Substitutions in a minibinder against an Opitutaceae DUF1320 protein

The target was a DUF1320 domain-containing protein from Opitutaceae.

Target sequence: MQWITLTAADLNDYLLAKQMEALRTKALAAGQADPFGPVAVDVVNKVRSYIASNTANRVSATPLAIPPELKIDTCYLIIAPMLGRLGIDLTKDQSEAVARAYSTLIGLRDKKLLVSMPDDPVEPDVQPESAPGFWGSDEKIPL

Starting sequence of the 64-residue minibinder: SKDAREIRKALREILKEAKEGGDAEQVRSRVSYLLWIVEALGIDDEEIKELAEEALDVVDKRSQ

Co-folded model of the target and the binder:
């Protein structure tokens, strides 16, 4: 399965017209940086970390790629902090969608959910079972 | 439209900053945000596209 990389436009279907108007007003202000990019990096890396915590799953080697089946959940996980930093309120329905998205992350962490295998999976980290000539006991070689 | 006019004005200011040696990442960030708003509002304006492309070209060539 080919994993996807989100763009700000992917959020459009999950934002209200009033919220888009607030975002437009912010975009026209001098010195206002893109609110999507930094939040998306943090959220997507968190989603990828939850996926990787289940050894039955693998993440794509493509940076910031996510499984397509997690698109909607990930969009809501981005929307909440992005709008929060801009002082824009969520609706009750949006807040409930965010709660469902967190439940999905918990299911991944608790090894109850599998995602589609990416076409370019990161190889699992392999640690040597024995220390290579180093005298420190209890040490494992990282990476 | 009024929205397109305001966005063109913002992009002209950004292009001027880019040509005056403004921070490349700030230029890219502001252009990206405005293009997102253009798409979300359904604005189809050729000058917006041209201004955005020119601003990005200025900073991309400078970053080479």
């Amino acid at each position: 399965m080919q994993w996807i990389t989100l763009t700000a436009a992917d959020l459009n279907d999950y934002l209200l017209a009033k919220q888009m108007e607030a975002l437009r007003t912010k975009a026209l202000a001098a010195g206002q940086a893109d609110p999507f990019g930094p939040v998306a990096v943090d959220v997507v890396n968190k989603v990828r970390s939850y996926i990787a915590s289940n050894t039955a799953n693998r993440v794509s080697a493509t940076p910031l790629a996510i499984p397509p089946e997690l698109k909607i959940d990930t969009c809501y996980l981005i929307i909440a902090p992005m709008l929060g930093r801009l002082g824009i309120d969520l609706t009750k329905d949006q807040s409930e969608a965010v709660a469902r998205a967190y439940s999905t992350l918990i299911g991944l962490r608790d090894k109850k959910l599998l995602v589609s295998m990416p076409d370019d999976p990161v190889e699992p980290d392999v640690q040597p079972e024995s220390a290579p000539g180093f005298w420190g006991s209890d040490e494992k070689i990282p990476l | 439209s009024k929205d397109a006019r305001e966005i063109r004005k913002a992009l002209r200011e950004i292009l001027k900053e880019a040509k005056e040696g403004g921070d490349a990442e700030q230029v890219r960030s502001r252009v990206s945000y405005l293009l997102w708003i253009v798409e979300a509002l359904g604005i189809d304006d050729e000058e917006i596209k041209e201004l955005a492309e020119e601003a990005l070209d200025v900073v991309d060539k400078r970053s080479q």

The site lay mostly near the target's N-terminus. It took in a largely helical stretch from A8 to L28, the loop from A29 to D34, the adjoining P35, and M82 from a later helix. The binder faced it with its second helix and a few residues near its own N-terminus. All structures and outcomes described here were predicted by a model, and none was measured. Each variant was made from, and compared with, the best design so far, called the baseline.

The first variant carried L34->S in the binder's second helix, where the leucine had rested against target A27. Predicted binding was reduced, and the starting design remained the baseline. The serine made no consistent contact, and the binder took up a different position on the target. A small polar group probably could not replace the nonpolar contact with alanine.

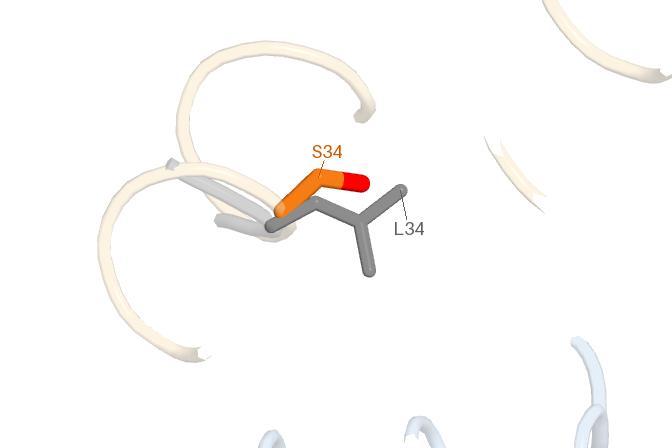
Binder L34->S is shown with the old binder laid onto the new pose, the old side chain gray and the new one orange; target residues, blue in close-ups, are too distant to be drawn here. Throughout, dashed lines are the polar contacts of just the one model drawn; some don't hold up in repeat predictions, and the text doesn't count them.

S29->P replaced a serine earlier in the same helix that hydrogen-bonded to the backbone of target D34. This substitution was expected to reduce affinity and was dropped. The proline lay against target A33, and a hydrogen bond to D34 ran from backbone to backbone. Losing the hydroxyl, or straining the helix with proline, may have outweighed the added packing.

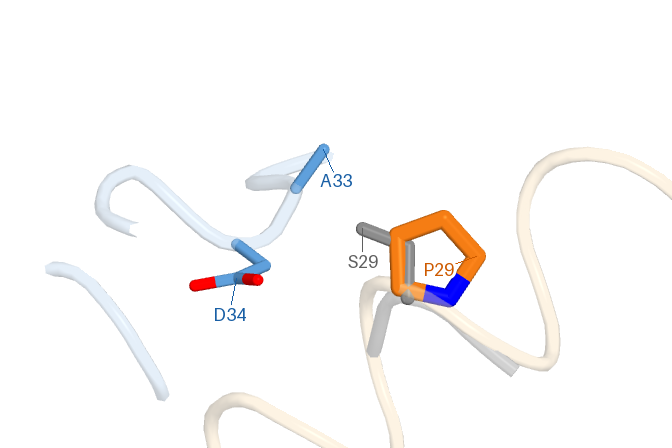
Binder S29->P is shown with target A33 and D34.

In E39->V, the residue replaced was a second-helix glutamate that only grazed target A9 and N12. Predicted affinity fell sharply, so the baseline stood. The variant could not be placed reliably on the target, leaving no contacts to interpret. Valine is branched close to the backbone and has no polar group, which might suit neither the helix nor the nearby asparagine.

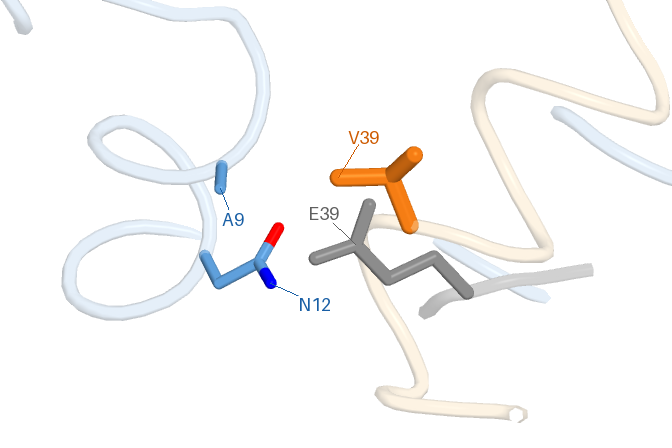
Binder E39->V appears beside target A9 and N12.

E39->H put a histidine in place of that same glutamate at the fringe of target A9 and N12. Modelled binding was reduced, and the glutamate stayed. The histidine packed against A9 but formed no hydrogen bond with N12, perhaps because its rigid ring held the polar atoms in an unhelpful direction.

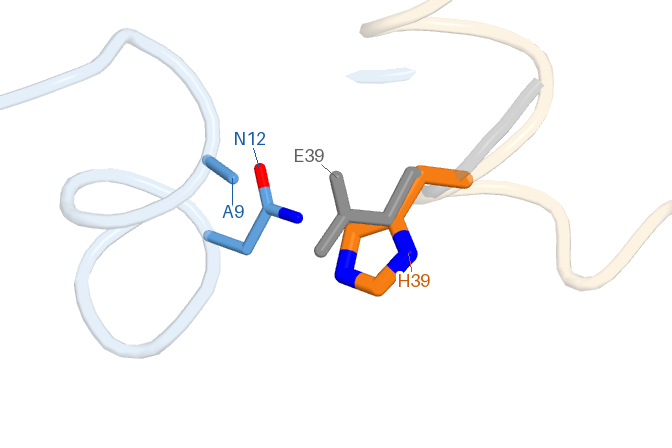
Binder E39->H appears beside target A9 and N12.

L34->F exchanged the binder leucine that touched target A27 for an aromatic residue. The variant was expected to reduce affinity greatly and was set aside. No dependable bound arrangement emerged. Taken with the serine result, this suggested that the spot needed a nonpolar side chain but had little room for a ring.

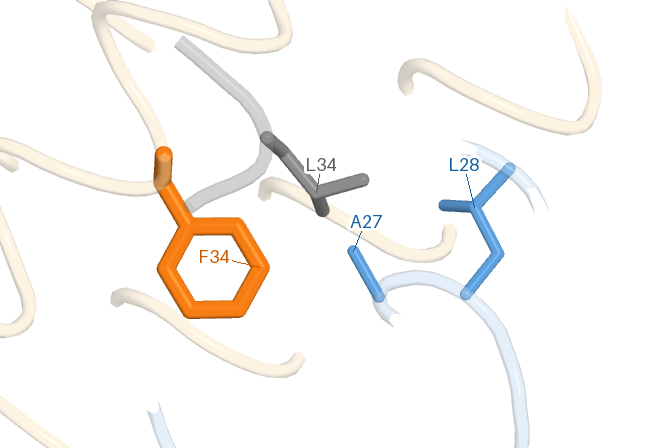
Binder L34->F is shown near target A27 and L28.

Y33->F removed the hydroxyl from a second-helix tyrosine. That residue had hydrogen-bonded to the backbone of target L23 and nestled among L23, K26, A27, Q32, D34 and P35. Predicted binding was improved, and this variant became the baseline. Phenylalanine kept the same neighbours without the hydrogen bond, so the ring appeared to supply what mattered. A buried hydroxyl must give up its water, and its bond may at most have repaid that cost.

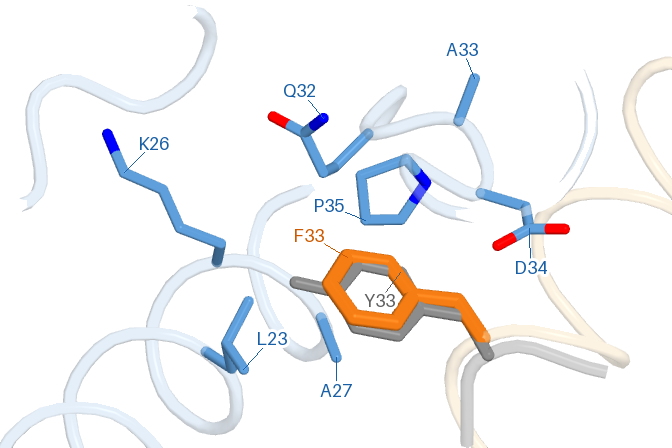
Binder Y33->F is shown among target L23, K26, A27, Q32, A33, D34 and P35.

E39->Q swapped the binder glutamate, which now only brushed target A9, for its neutral amide. The substitution was expected to enhance affinity and was carried forward with F33. Glutamine formed a hydrogen bond with target N12. Being long, flexible and able both to donate and to accept such bonds, it probably met the asparagine in a way that glutamate, valine and histidine had not.

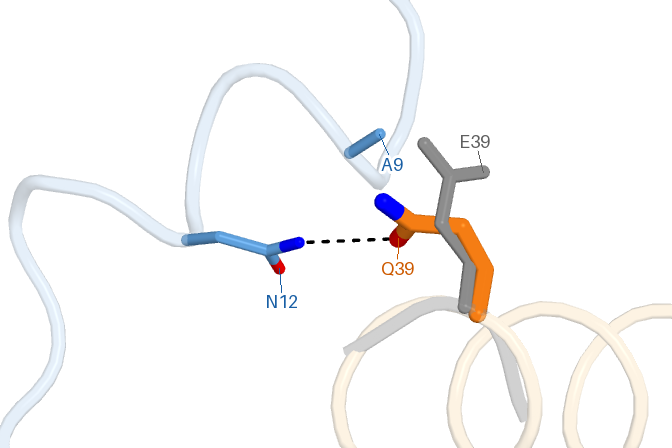
Binder E39->Q is shown with target A9 and N12.

F33->W enlarged the binder ring that sat between the target's L23 helix and the following loop. Predicted binding was greatly reduced, and F33 was retained. Tryptophan kept the earlier neighbours and also reached target A33 and L86, but binder E6 lost its packing with target L28, as did binder L41 with target R24. The larger ring may have levered the binder away from the rest of the site.

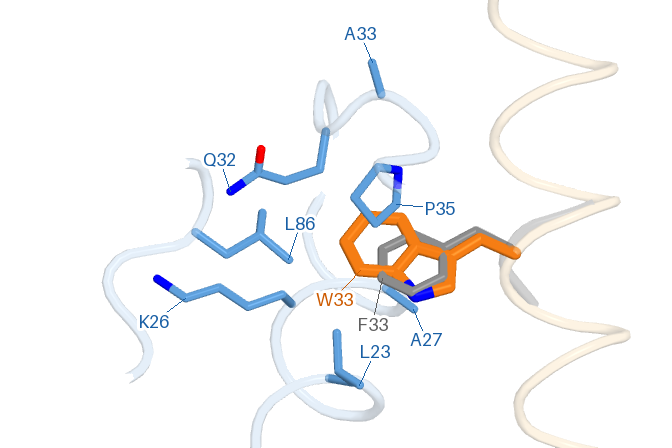
Binder F33->W is shown among target L23, K26, A27, Q32, A33, P35 and L86.

D3->N neutralised an aspartate in the binder's N-terminal loop that lay against target R24 and formed a salt bridge with it. A large loss of affinity was predicted, and the aspartate stayed. Asparagine scarcely reached R24. Since the two side chains are similar in shape, the negative charge was probably what held this contact together in that baseline.

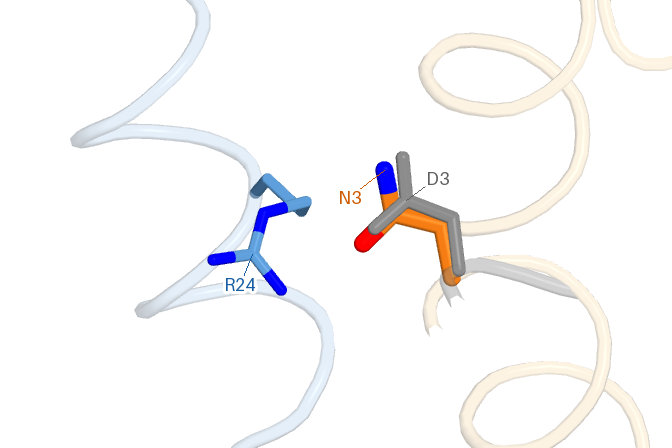
Binder D3->N appears beside target R24.

I37->A shortened a second-helix isoleucine that packed against target L23 and R24. This was expected to reduce affinity severely and was not kept. The binder's placement became uncertain. Alanine was probably too short to cover the leucine and the nonpolar stem of the arginine, which would leave a gap in the middle of the interface.

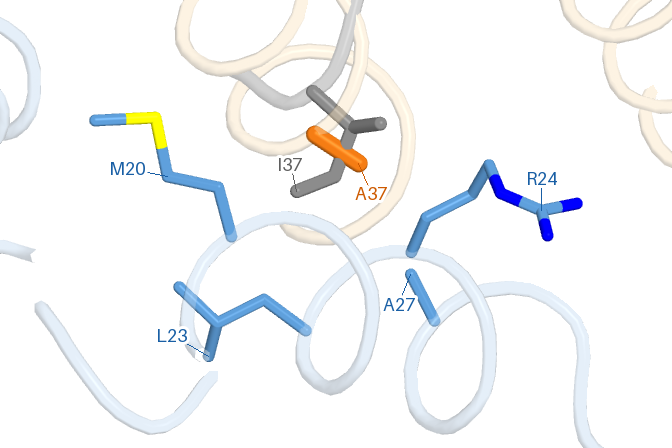
Binder I37->A is shown with target M20, L23, R24 and A27.

A turn further along the helix, A40->L added bulk where the binder's alanine touched target M20. Predicted binding was reduced, leaving the baseline as it was. Leucine contacted target N12 as well as M20, and binder I37 gained a contact with target A27, but the hydrogen bond from binder Q39 to N12 disappeared. The longer side chain seemed to crowd that polar pairing.

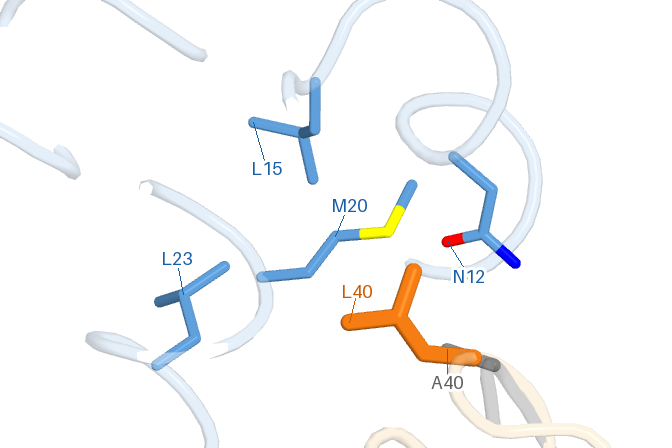
Binder A40->L is shown with target N12, L15, M20 and L23.

A40->S added a hydroxyl to the same alanine next to target M20. Modelled affinity dropped steeply, and alanine was retained. Serine made only glancing contact with target N12 and M20. A polar group was probably a poor partner for methionine, and serine also supports a helix less well than either alanine or leucine.

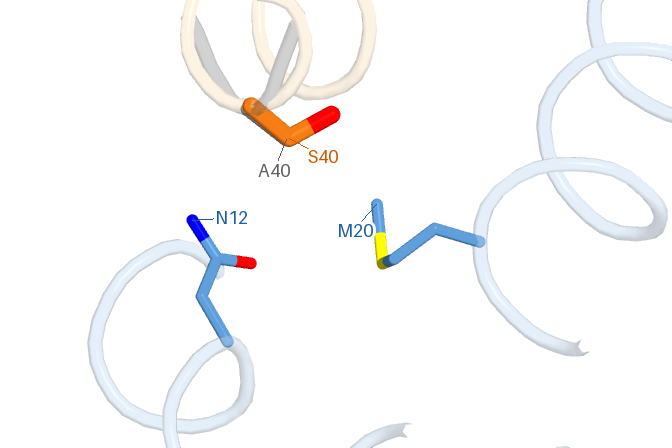
Binder A40->S appears beside target N12 and M20.

F33->K put a charged, flexible chain in place of the binder ring enclosed by target L23, K26, A27, Q32, D34 and P35. Predicted binding was strongly reduced, and the variant was discarded. It yielded no trustworthy complex. Lysine would presumably have filled the pocket poorly while burying a positive charge near target K26.

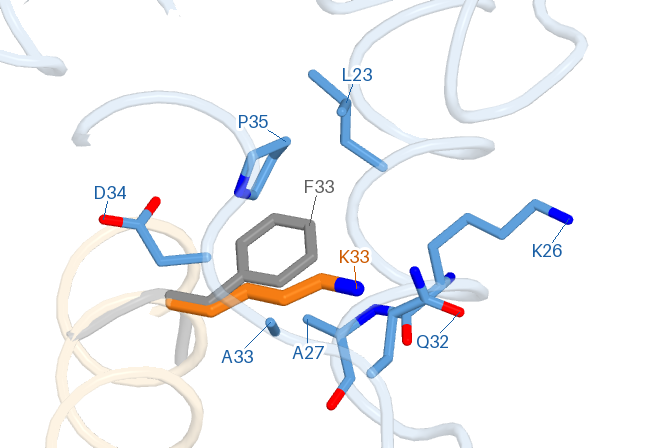
The binder variant F33->K is laid onto the earlier design's pose, with target L23, K26, A27, Q32, A33, D34 and P35.

F33->L offered the same pocket, between target L23 and P35, a smaller nonpolar side chain. It too was expected to reduce affinity greatly, so phenylalanine stayed. Again the binder had no well-defined position. Nonpolar character alone was apparently insufficient, and the breadth and flatness of the ring probably mattered.

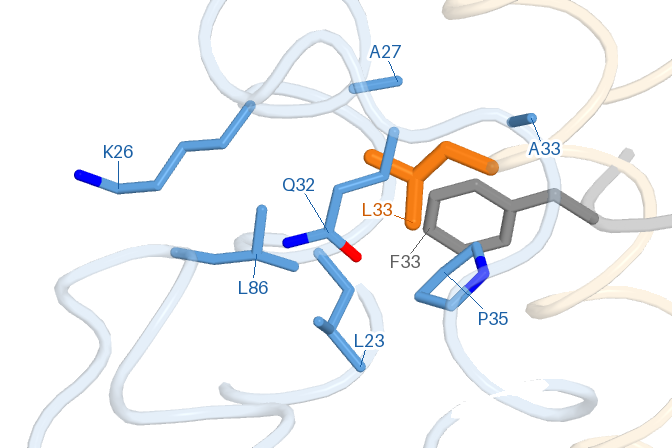
Binder F33->L is shown among target L23, K26, A27, Q32, A33, P35 and L86.

E6->P changed a glutamate in the binder's first helix that formed a salt bridge with target R24 and leaned on target L28. Predicted binding was improved, and P6 joined F33 and Q39 in the baseline. Proline kept the L28 contact, while the salt bridges to R24 from binder positions 6 and 3 both vanished. Backbone hydrogen bonds now linked binder S1 with target E21 and binder D3 with R24, and binder L41 reached target M20. Proline is often tolerated near the start of a helix, and here it may have set the N-terminus in a shape that fitted the target more closely.

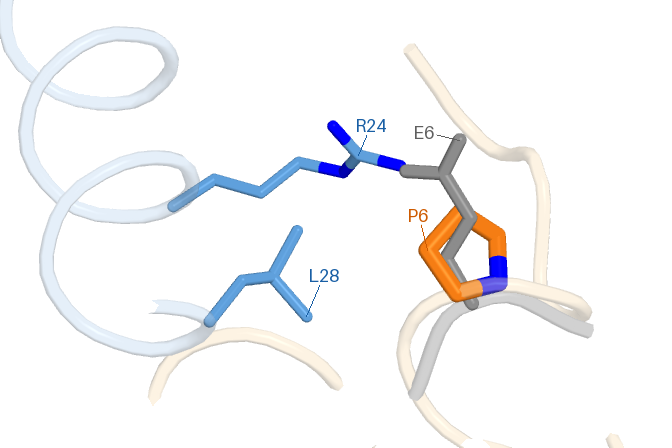
Binder E6->P is shown with target R24 and L28.

F33->Y restored the hydroxyl to the binder ring lying against target L23 and the nearby loop. Predicted binding was essentially unchanged, and the baseline kept F33. Tyrosine packed as before and regained its hydrogen bond to the L23 backbone, but binder D3 lost its backbone hydrogen bond to target R24, and binder W36 lost contact with target L11. These changes may have cancelled out. The earlier advantage of phenylalanine thus seemed to depend on the rest of the binder.

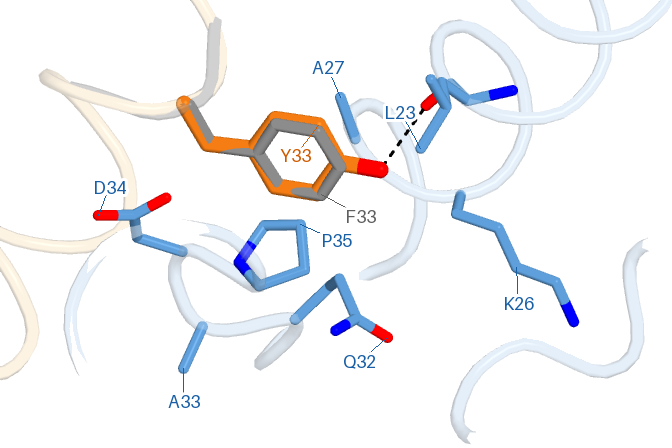
Binder F33->Y is shown among target L23, K26, A27, Q32, A33, D34 and P35.

S29->E replaced the binder serine, which at this stage touched target A33 and hydrogen-bonded to the D34 backbone. The substitution was expected to reduce affinity by a wide margin and was not adopted. Glutamate found no lasting partner, the binder shifted, and binder R30 came away from target A30. A long acidic side chain probably fitted badly so close to the loop and may have been repelled by D34.

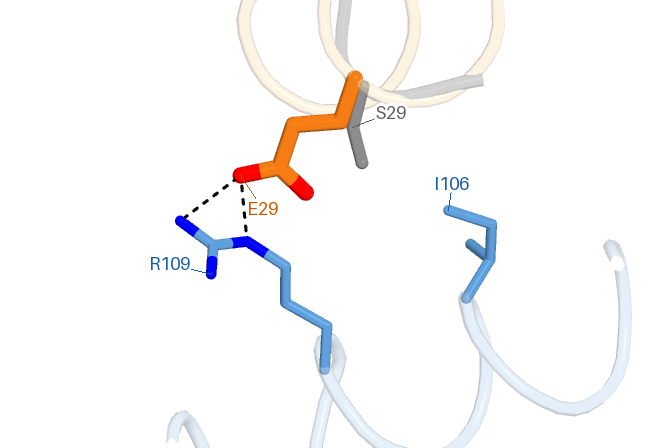
Binder S29->E is shown with the old binder laid onto the new pose, alongside target I106 and R109.

L41->M altered a second-helix leucine that rested on target M20 and R24. Predicted affinity stayed about the same, so leucine was kept. Methionine preserved those contacts and added one with target E21. This position appeared to accept either nonpolar side chain, with no clear benefit from the extra reach.

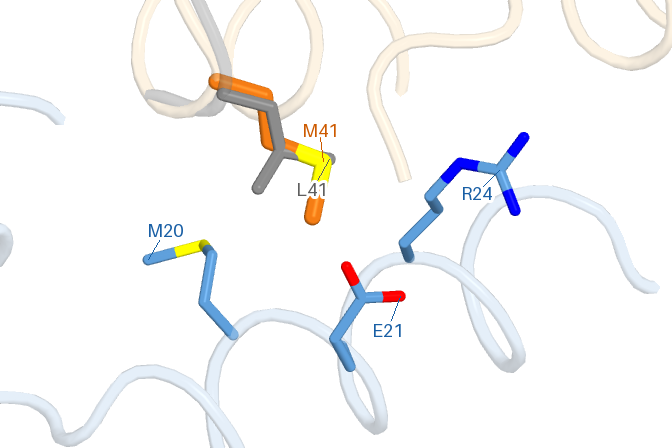
Binder L41->M is shown with target M20, E21 and R24.

The best design overall combined E6->P, Y33->F and E39->Q. Its predicted binding was greatly improved over the starting design, and its interface was modelled with confidence.

Final sequence: SKDARPIRKALREILKEAKEGGDAEQVRSRVSFLLWIVQALGIDDEEIKELAEEALDVVDKRSQ

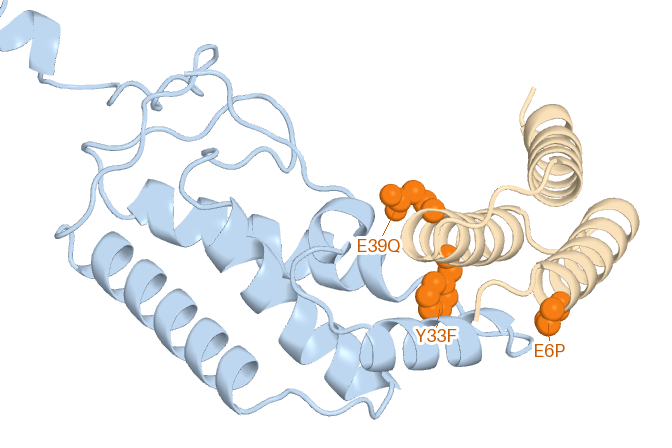
The whole final complex is shown with the target pale blue, the binder pale orange and the side chains that differ from the start as orange spheres.

The predictions favored a binder whose second helix presented a closely fitted nonpolar face. Binder position 33 needed a single aromatic ring between the target's L23 helix and the following loop, with phenylalanine matching or bettering tyrosine. Around it, the preferred binder residues were leucine at 34 against target A27, isoleucine at 37 against L23 and R24, alanine at 40 against M20, and leucine or methionine at 41. Binder W36 packed against target A8, L11, L15, L23 and M82 and hydrogen-bonded to N12 and the A8 backbone, although it was never varied, so its importance could only be inferred.

At the edges, the predictions favored serine at binder position 29 for the target's D34 backbone, glutamine at 39 for N12, and proline at 6 against L28. Aspartate was preferred to asparagine at 3, beside target R24, though that comparison was made before P6 arrived and the salt bridge was lost. The choices to avoid were tryptophan, leucine or lysine at 33, serine or phenylalanine at 34, alanine at 37, valine or histidine at 39, added bulk or polarity at 40, and proline or glutamate at 29.